# Minibinder design against ribonuclease VapC

The target is ribonuclease VapC from Alphaproteobacteria.

Target sequence: MTISTLVDTNVLIDILGPAEMDARRWSLAALKQTLADGPIVFSAIVWAELSKPSLGEDALARALAWLRPLCEDLPFSAAYPAGSAHNLYRMRGGRRERTLPDFLIGAHALVAGHRLLTRDPARYRSYFPGLNILSPETYPLGDD

Starting minibinder: GSSSSSSMTYKEMADFLTFALENWGDFTKEEMKEFFKILFEIFGPDEDFRKAYGKDDDDDPAYSEAAFEKFWKDFKKKQ

Predicted starting complex, target first:
């Protein structure tokens, strides 16, 4: 059975540059598993979050080409569920200014029927309970 | 053309790591060596690696270290 997996920004950041080796190791192992399971998907939202002032889009695409990603626009049908989840988060006292991208990413995965690969599943689990999530909670590395 | 292999070629690994070194962070050589070894363990080696190094055992730690030293030498030469 083939499972398509939409990859969260934090996983791609782990493999591109952060210094935390345990997170990097997990994200690489999870990406290997997702490649064995089916295609990898990048949301337009994730792609936007990877941009940097001095970074060319072509260079980023070449660096990640080995993942053979399917790049997808945000479906219009994801917009309102993302906004609804964000409103609920705010009504429950959420104060982070930049949480809407997470809700757009989660909604994209949900409406398009992709599994979500993320290192930080808590908000997705809370606000998208039907979402299939691959994370350290559901895919722990057994390095011990 | 069969279905996807989950391994990386040497070129793909080198291109990815060069991108990270040039654009994303201040990696020391030791940090890059550790990053390379993890990436190599999970995604390498492929047939191109074996041809380049003449190695039959993919799990040999000395092999992954040799591959890193080739990468580092090639990266420094391009600088």
């Amino acid at each position: 059975m083939t499972i398509s997996t939409l990859v969260d920004t934090n996983v791609l950041i782990d493999i591109l540059g952060p210094a935390e080796m345990d997170a990097r190791r997990w994200s690489l192992a999870a990406l290997k598993q997702t490649l064995a399971d089916g295609p990898i998907v990048f949301s337009a939202i994730v792609w936007a979050e990877l941009s940097k002032p001095s970074l060319g889009e072509d260079a980023l695409a070449r660096a990640l080409a080995w993942l053979r990603p399917l790049c997808e626009d945000l479906p219009f049908s994801a917009a309102y569920p993302a906004g609804s989840a964000h409103n609920l988060y705010r009504m429950r006292g959420g104060r982070r200014e930049r949480t809407l991208p997470d809700f757009l990413i989660g909604a994209h995965a949900l409406v398009a029927g992709h599994r979500l690969l993320t290192r930080d599943p808590a908000r997705y689990r809370s606000y998208f309970p039907g979402l299939n999530i691959l994370s350290p909670e559901t895919y722990p590395l057994g390095d011990d | 053309g069969s279905s996807s292999s989950s391994s990386m070629t040497y070129k793909e690994m080198a291109d990815f790591l060069t991108f990270a070194l040039e654009n994303w962070g201040d990696f020391t050589k030791e940090e890059m060596k550790e990053f390379f070894k993890i990436l190599f363990e999970i995604f390498g080696p492929d047939e191109d690696f074996r041809k380049a190094y003449g190695k039959d055992d993919d799990d040999d730690p000395a092999y992954s270290e040799a591959a890193f030293e080739k990468f580092w030498k090639d990266f420094k030469k391009k600088q």

All structures and binding effects described here are predicted by computation, not measured in a laboratory.

Trial 1. The F16A/F19L/W24E/F35I variant, modelled with the target, is seemingly a weaker binder than the starting design. In the starting binder, F16 lies against target I15, L16 and W66, and F19 against target L16, L55, A59, L60 and A63. Binder W24 reaches target I13, L16, G17 and K52, while binder F35 meets target I15 and R24. The variant has no reliable placement, plausibly because so much aromatic surface goes at once. The starting design remains the working design.

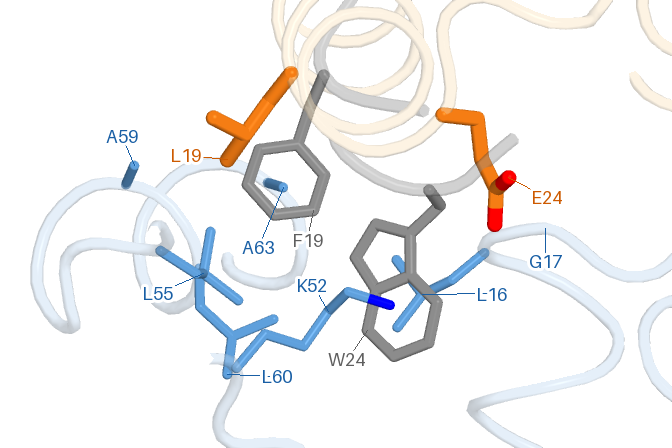
W24E and F19L, overlaid on the earlier pose near target L16, K52 and L55, with old side chains gray, new ones orange and target residues blue. Only one of the repeated predictions is pictured each time, with dashes for its possible hydrogen bonds; the description keeps to bonds found in a majority of the models.

Trial 2. With E12F/L39F/E41Y, predicted target engagement is reduced relative to the working design. The original binder residues pair E12 with target W66 and L39 with target L28, and E41 forms a salt bridge to target R25. Added bulk or the loss of that charge pair could be responsible, but the complex is too uncertain to tell. The mutations are dropped.

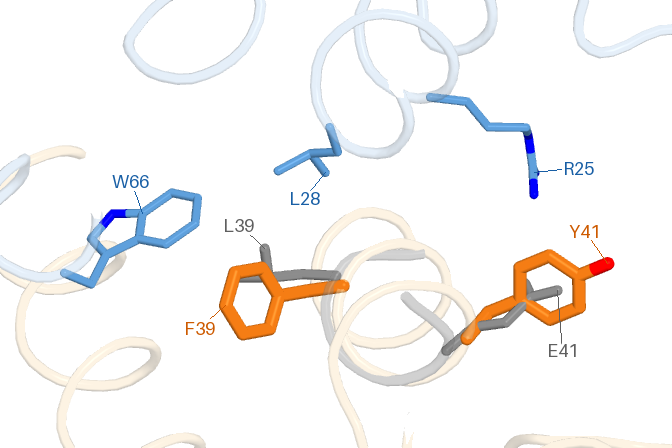
L39F and E41Y with target R25, L28 and W66.

Trial 3. In the F16W/E34F/I38V variant, the modelled association with the target is weaker than in the working design. The mutations enlarge binder F16 beside target I15, L16 and W66, put a ring in place of binder E34 beside target M21, and shorten binder I38 beside target R25. No dependable binding geometry emerges to separate their effects, and none is kept.

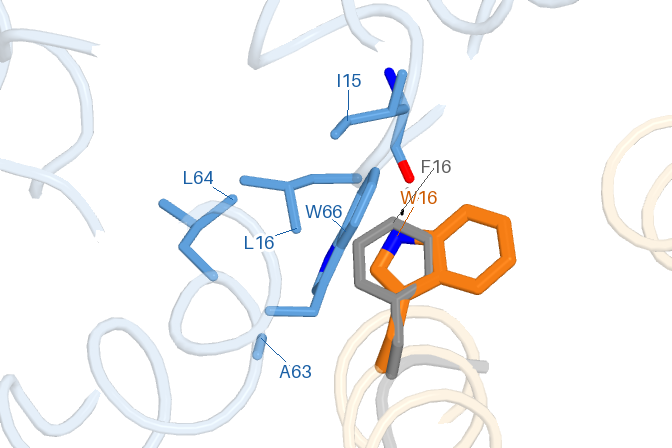
F16W with target I15, L16, A63, L64 and W66.

Trial 4. Variant I38L is predicted to enhance affinity. On the binder's second helix, isoleucine touches target R25, whereas leucine also reaches target R24 and L28. Binder F27 gains a contact with target P18. Leucine branches farther from the backbone, which probably helps it fit between the target leucine and the aliphatic stems of the arginines. I38L enters the working design.

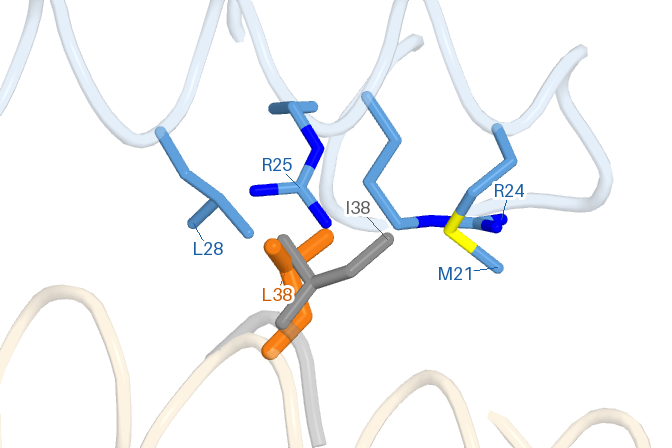
I38L with target M21, R24, R25 and L28.

Trial 5. S6L/K11A/W24N is expected to leave the binder better able to bind the target. In the binder's N-terminal loop, position 6 trades a backbone hydrogen bond to target K32 for nonpolar contact with target L35 and A36. Binder position 11 makes no lasting contact either way. Binder N24 gives up the tryptophan's contacts and rests against target P18.

Nearby, binder N23 gains a hydrogen bond to the backbone of target L16, binder A20 meets that same leucine, and binder D15 meets target R62. Binder F27 loses target G17 and P18. The smaller residue 24 may let the first helix settle closer, although its effect is not isolated. All three mutations are carried forward.

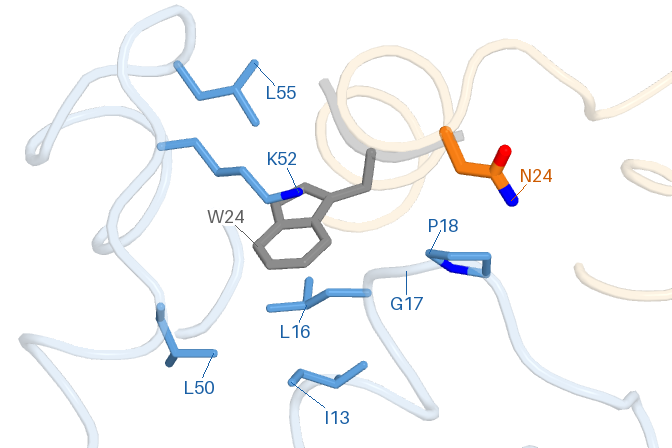
W24N with target L16, G17, P18 and K52.

Trial 6. According to the structural model, S2E/D15E/L38Y greatly decreases binding to the target. Binder S2 has no persistent contact to lose, but binder D15 lies against target R62 and binder L38 against target R24, R25 and L28. Tyrosine may be too large for the leucine's site, or the longer acid at 15 may fit poorly. The variant cannot be placed with confidence and is set aside.

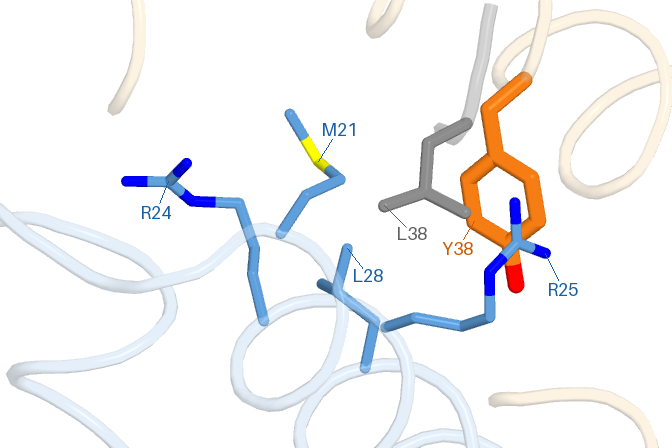
L38Y, overlaid on the earlier pose, with target M21, R24, R25 and L28.

Trial 7. Modelled in complex with the target, the F35I variant appears to be a stronger binder. Binder position 35, on the second helix, keeps target R24 and exchanges target I15 for M21. Binder L38 also gains target M21, while binder F27 loses target R24. A compact aliphatic side chain seems to let this helix close around the methionine. F35I is adopted, showing that a mutation from the weaker combination in trial 1 can help alone in a different background.

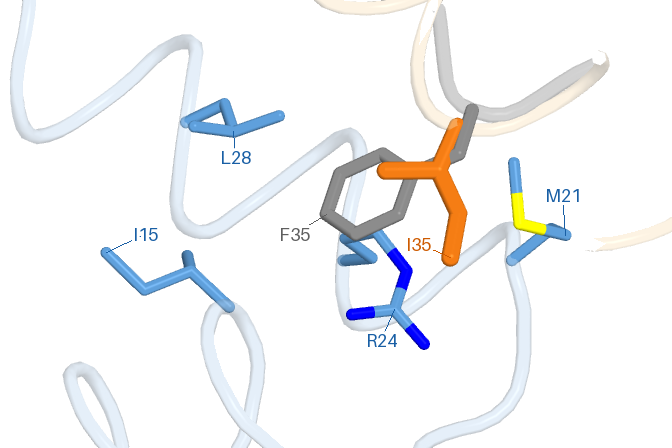
F35I with target I15, M21, R24 and L28.

Trial 8. For E12Y/D15T/L38W/L39M, computed target engagement falls far below that of the working design. The mutations alter the binder's contacts with target W66 (from 12), R62 (from 15), L28 (from 39) and the patch of M21, R24, R25 and L28 (from 38). Crowding by tryptophan would fit trial 6, but with no trustworthy complex and several changes together, that remains a guess. The working design stands.

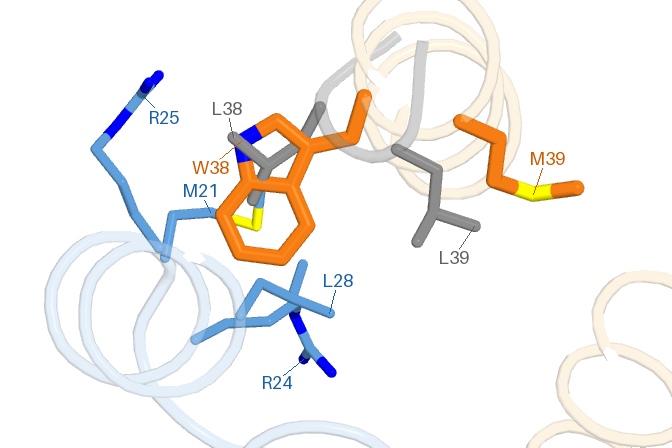
L38W and L39M, overlaid on the earlier pose, with target M21, R24, R25 and L28.

Trial 9. In the F19Y variant, predicted binding is about as strong as in the working design. Either ring, projecting from the binder's first helix, contacts target L16, L55, A59, L60 and A63. The hydroxyl appears to be tolerated in this hydrophobic site without adding anything, and phenylalanine stays.

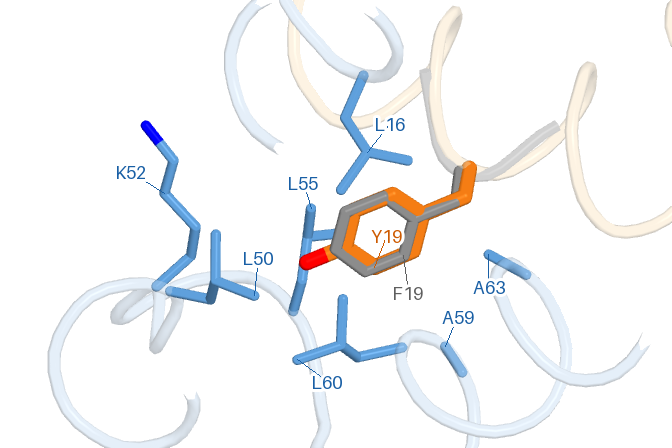
F19Y with target L16, L55, A59, L60 and A63.

Trial 10. Variant L6G/N23H/I35F is predicted to lower affinity. Binder G6 makes a backbone hydrogen bond to target K32 but lacks the leucine's packing against target K32, L35 and A36. Binder H23 keeps target L55 but loses the hydrogen bond to the backbone of target L16. Binder F35 and L38 both lack contact with target M21, consistent with reversing trial 7. Binder D15 also loses target R62, while binder F27 regains target R24. The losses seem to outweigh the gains, and the variant is discarded.

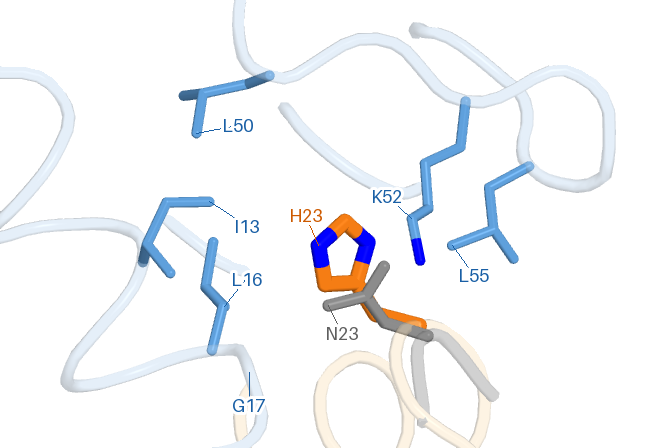
N23H with target L16, G17, K52 and L55.

Trial 11. K51E is expected to leave the binder much less able to bind the target. Position 51, on the binder's third helix, has no stable target contact as either residue. Even so, binder D15 loses target R62, and binder N23 loses its hydrogen bond to the backbone of target L16. The charge reversal may act through the binder's own fold, but the contacts do not explain how. K51 is retained.

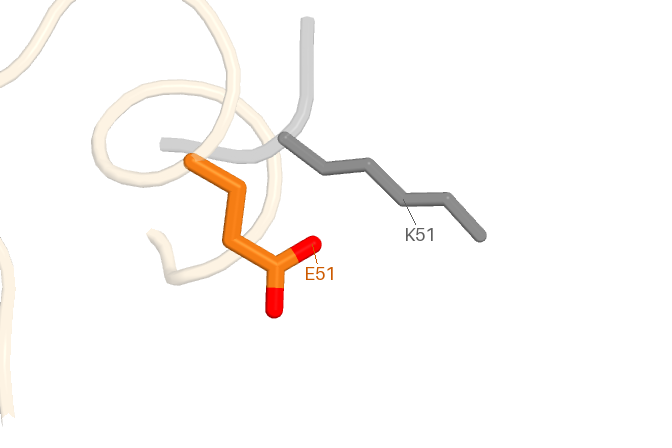
K51E, with no target residue near enough to be drawn.

Trial 12. According to the model, D15G sharply decreases binding to the target. It removes the binder side chain that lies against target R62, and no convincing complex forms. Glycine also favors helices poorly, so it may loosen the first helix, which carries binder F16 and F19. The mutation is not kept.

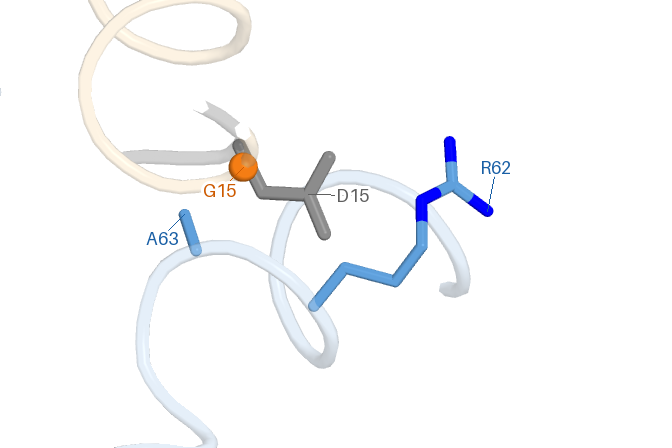
D15G with target R62 and A63.

Trial 13. The E12Q variant, modelled with the target, is seemingly a weaker binder. Glutamate and glutamine at this position on the binder's first helix both lie against target W66. The main chemical difference is the lost negative charge, but the unchanged contact does not account for the result. E12 stays in the working design.

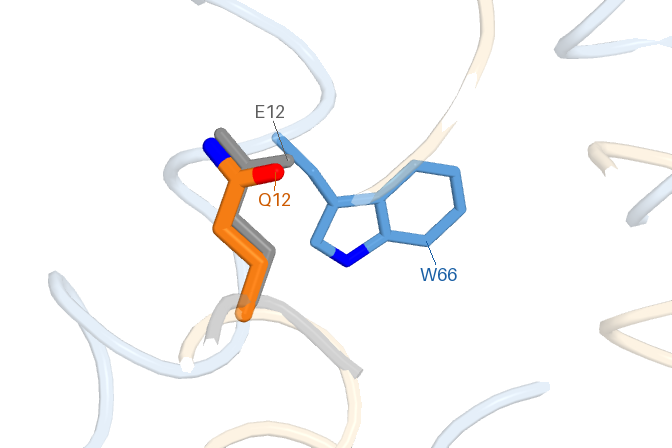
E12Q with target W66.

Trial 14. With F19M/N23L/L38F/I42V, predicted target engagement is greatly reduced. The binder loses the ring at 19 and the amide at 23 that bonds to the backbone of target L16. Binder position 38 again becomes aromatic. Binder I42, which contacts target R25, L28 and K32 and makes a backbone hydrogen bond to that lysine, is shortened. The modelled placement is unreliable, so no one mutation can be blamed, and all are dropped.

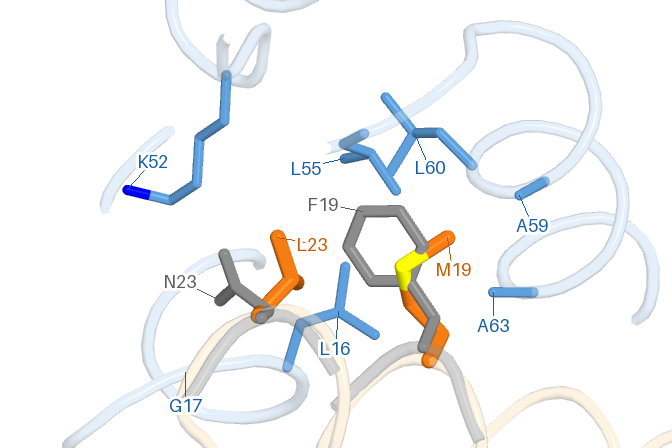
F19M and N23L with target L16, L55, A59, L60 and A63.

Trial 15. In the A11S/E12Q/F19Y/K70D variant, the modelled association is about as strong as in the working design. Binder positions 11 and 70 make no sustained target contact before or after. Binder Q12 still meets target W66, and binder Y19 keeps the phenylalanine's partners. The cost of E12Q alone is not apparent here, for reasons the contacts do not reveal. The working design is unchanged.

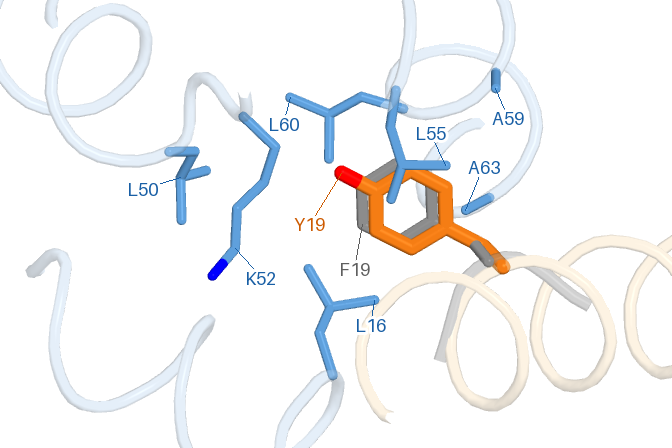
F19Y with target L16, L55, A59, L60 and A63.

Trial 16. Variant E12Q/D15T/A20V/L39V is predicted to enhance affinity. Binder Q12, T15 and V20 keep their predecessors' contacts with target W66, R62 and L16, respectively. Binder V39 only grazes target L28, and binder N23 loses its hydrogen bond to the backbone of target L16. Valine at 20 may cover that leucine more fully than alanine does, but the contacts offer no clear explanation and no mutation earns individual credit. All four are carried forward, including E12Q, which is unfavorable alone.

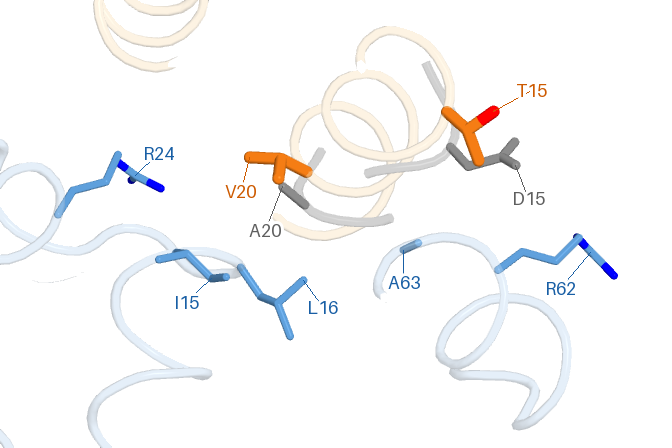
D15T and A20V with target I15, L16, R24, R62 and A63.

Trial 17. L6K/Q12V/E34D is expected to leave the binder far less able to bind the target. Binder K6 gives up the leucine's contacts with target L35 and A36 and merely brushes target R68. Binder V12 still meets target W66, but binder F16 no longer does. Binder position 34 has only marginal contact with target M21 as either acid. Lost hydrophobic packing is a plausible cause, and the variant is not adopted.

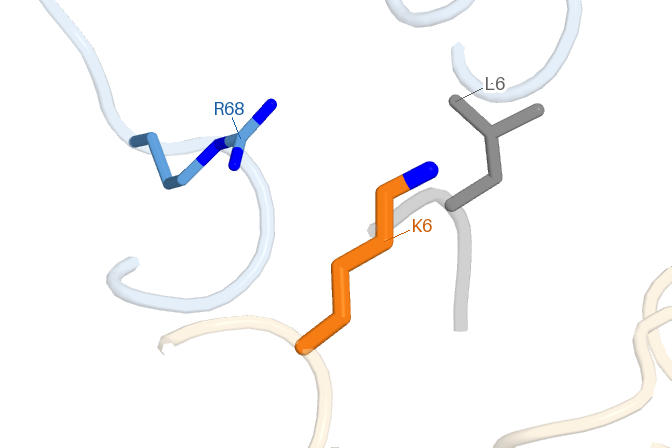
L6K with target R68, the earlier binder overlaid on the new pose.

The best design overall comes from trial 16 and carries S6L/K11A/E12Q/D15T/A20V/W24N/F35I/I38L/L39V. It is predicted to bind far better than the starting design, and its interface is modelled with confidence.

Final minibinder: GSSSSLSMTYAQMATFLTFVLENNGDFTKEEMKEIFKLVFEIFGPDEDFRKAYGKDDDDDPAYSEAAFEKFWKDFKKKQ

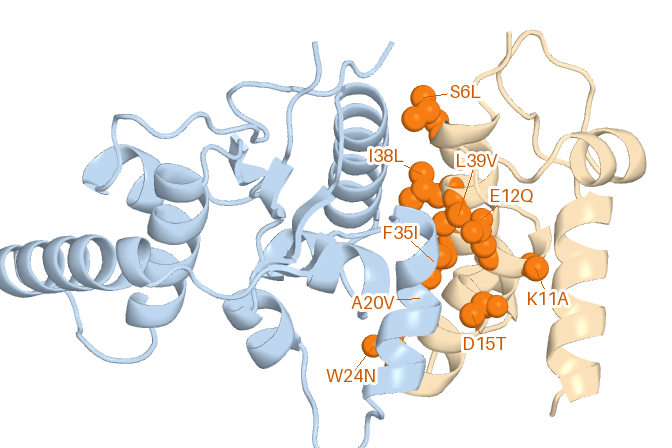
The whole final complex, with the target pale blue, the binder pale orange and side chains that differ from the start as orange spheres.

The predictions favor a largely hydrophobic interface built on the binder's first two helices. Binder F16 covers target I15, L16 and W66, while binder F19 occupies the site around target L16, L55, A59, L60 and A63, where tyrosine does about as well. Binder I42 and F43 cover target L28 and K32, with F43 extending to target L31, L35 and W66. These residues persist from the start, though only position 19 is tested alone.

The clearest predicted preferences are for medium aliphatic side chains at binder positions 35 and 38. Isoleucine and leucine, respectively, suit the patch formed by target M21, R24, R25 and L28. With support only from combinations, the models also favor binder L6 against target L35 and A36, V20 against target L16, and asparagines at 23 and 24. In the final model, binder N24 supplies the hydrogen bond to the backbone of target L16. Binder Q12 and T15 lie against target W66 and R62, so neither position appears to require an acid in this background.

The predictions argue against glycine at binder position 15 and against glutamate in place of binder K51, despite its distance from the target. Aromatic residues at binder positions 12 and 38, and glycine or lysine at 6, also look unfavorable, although each appears only alongside other mutations.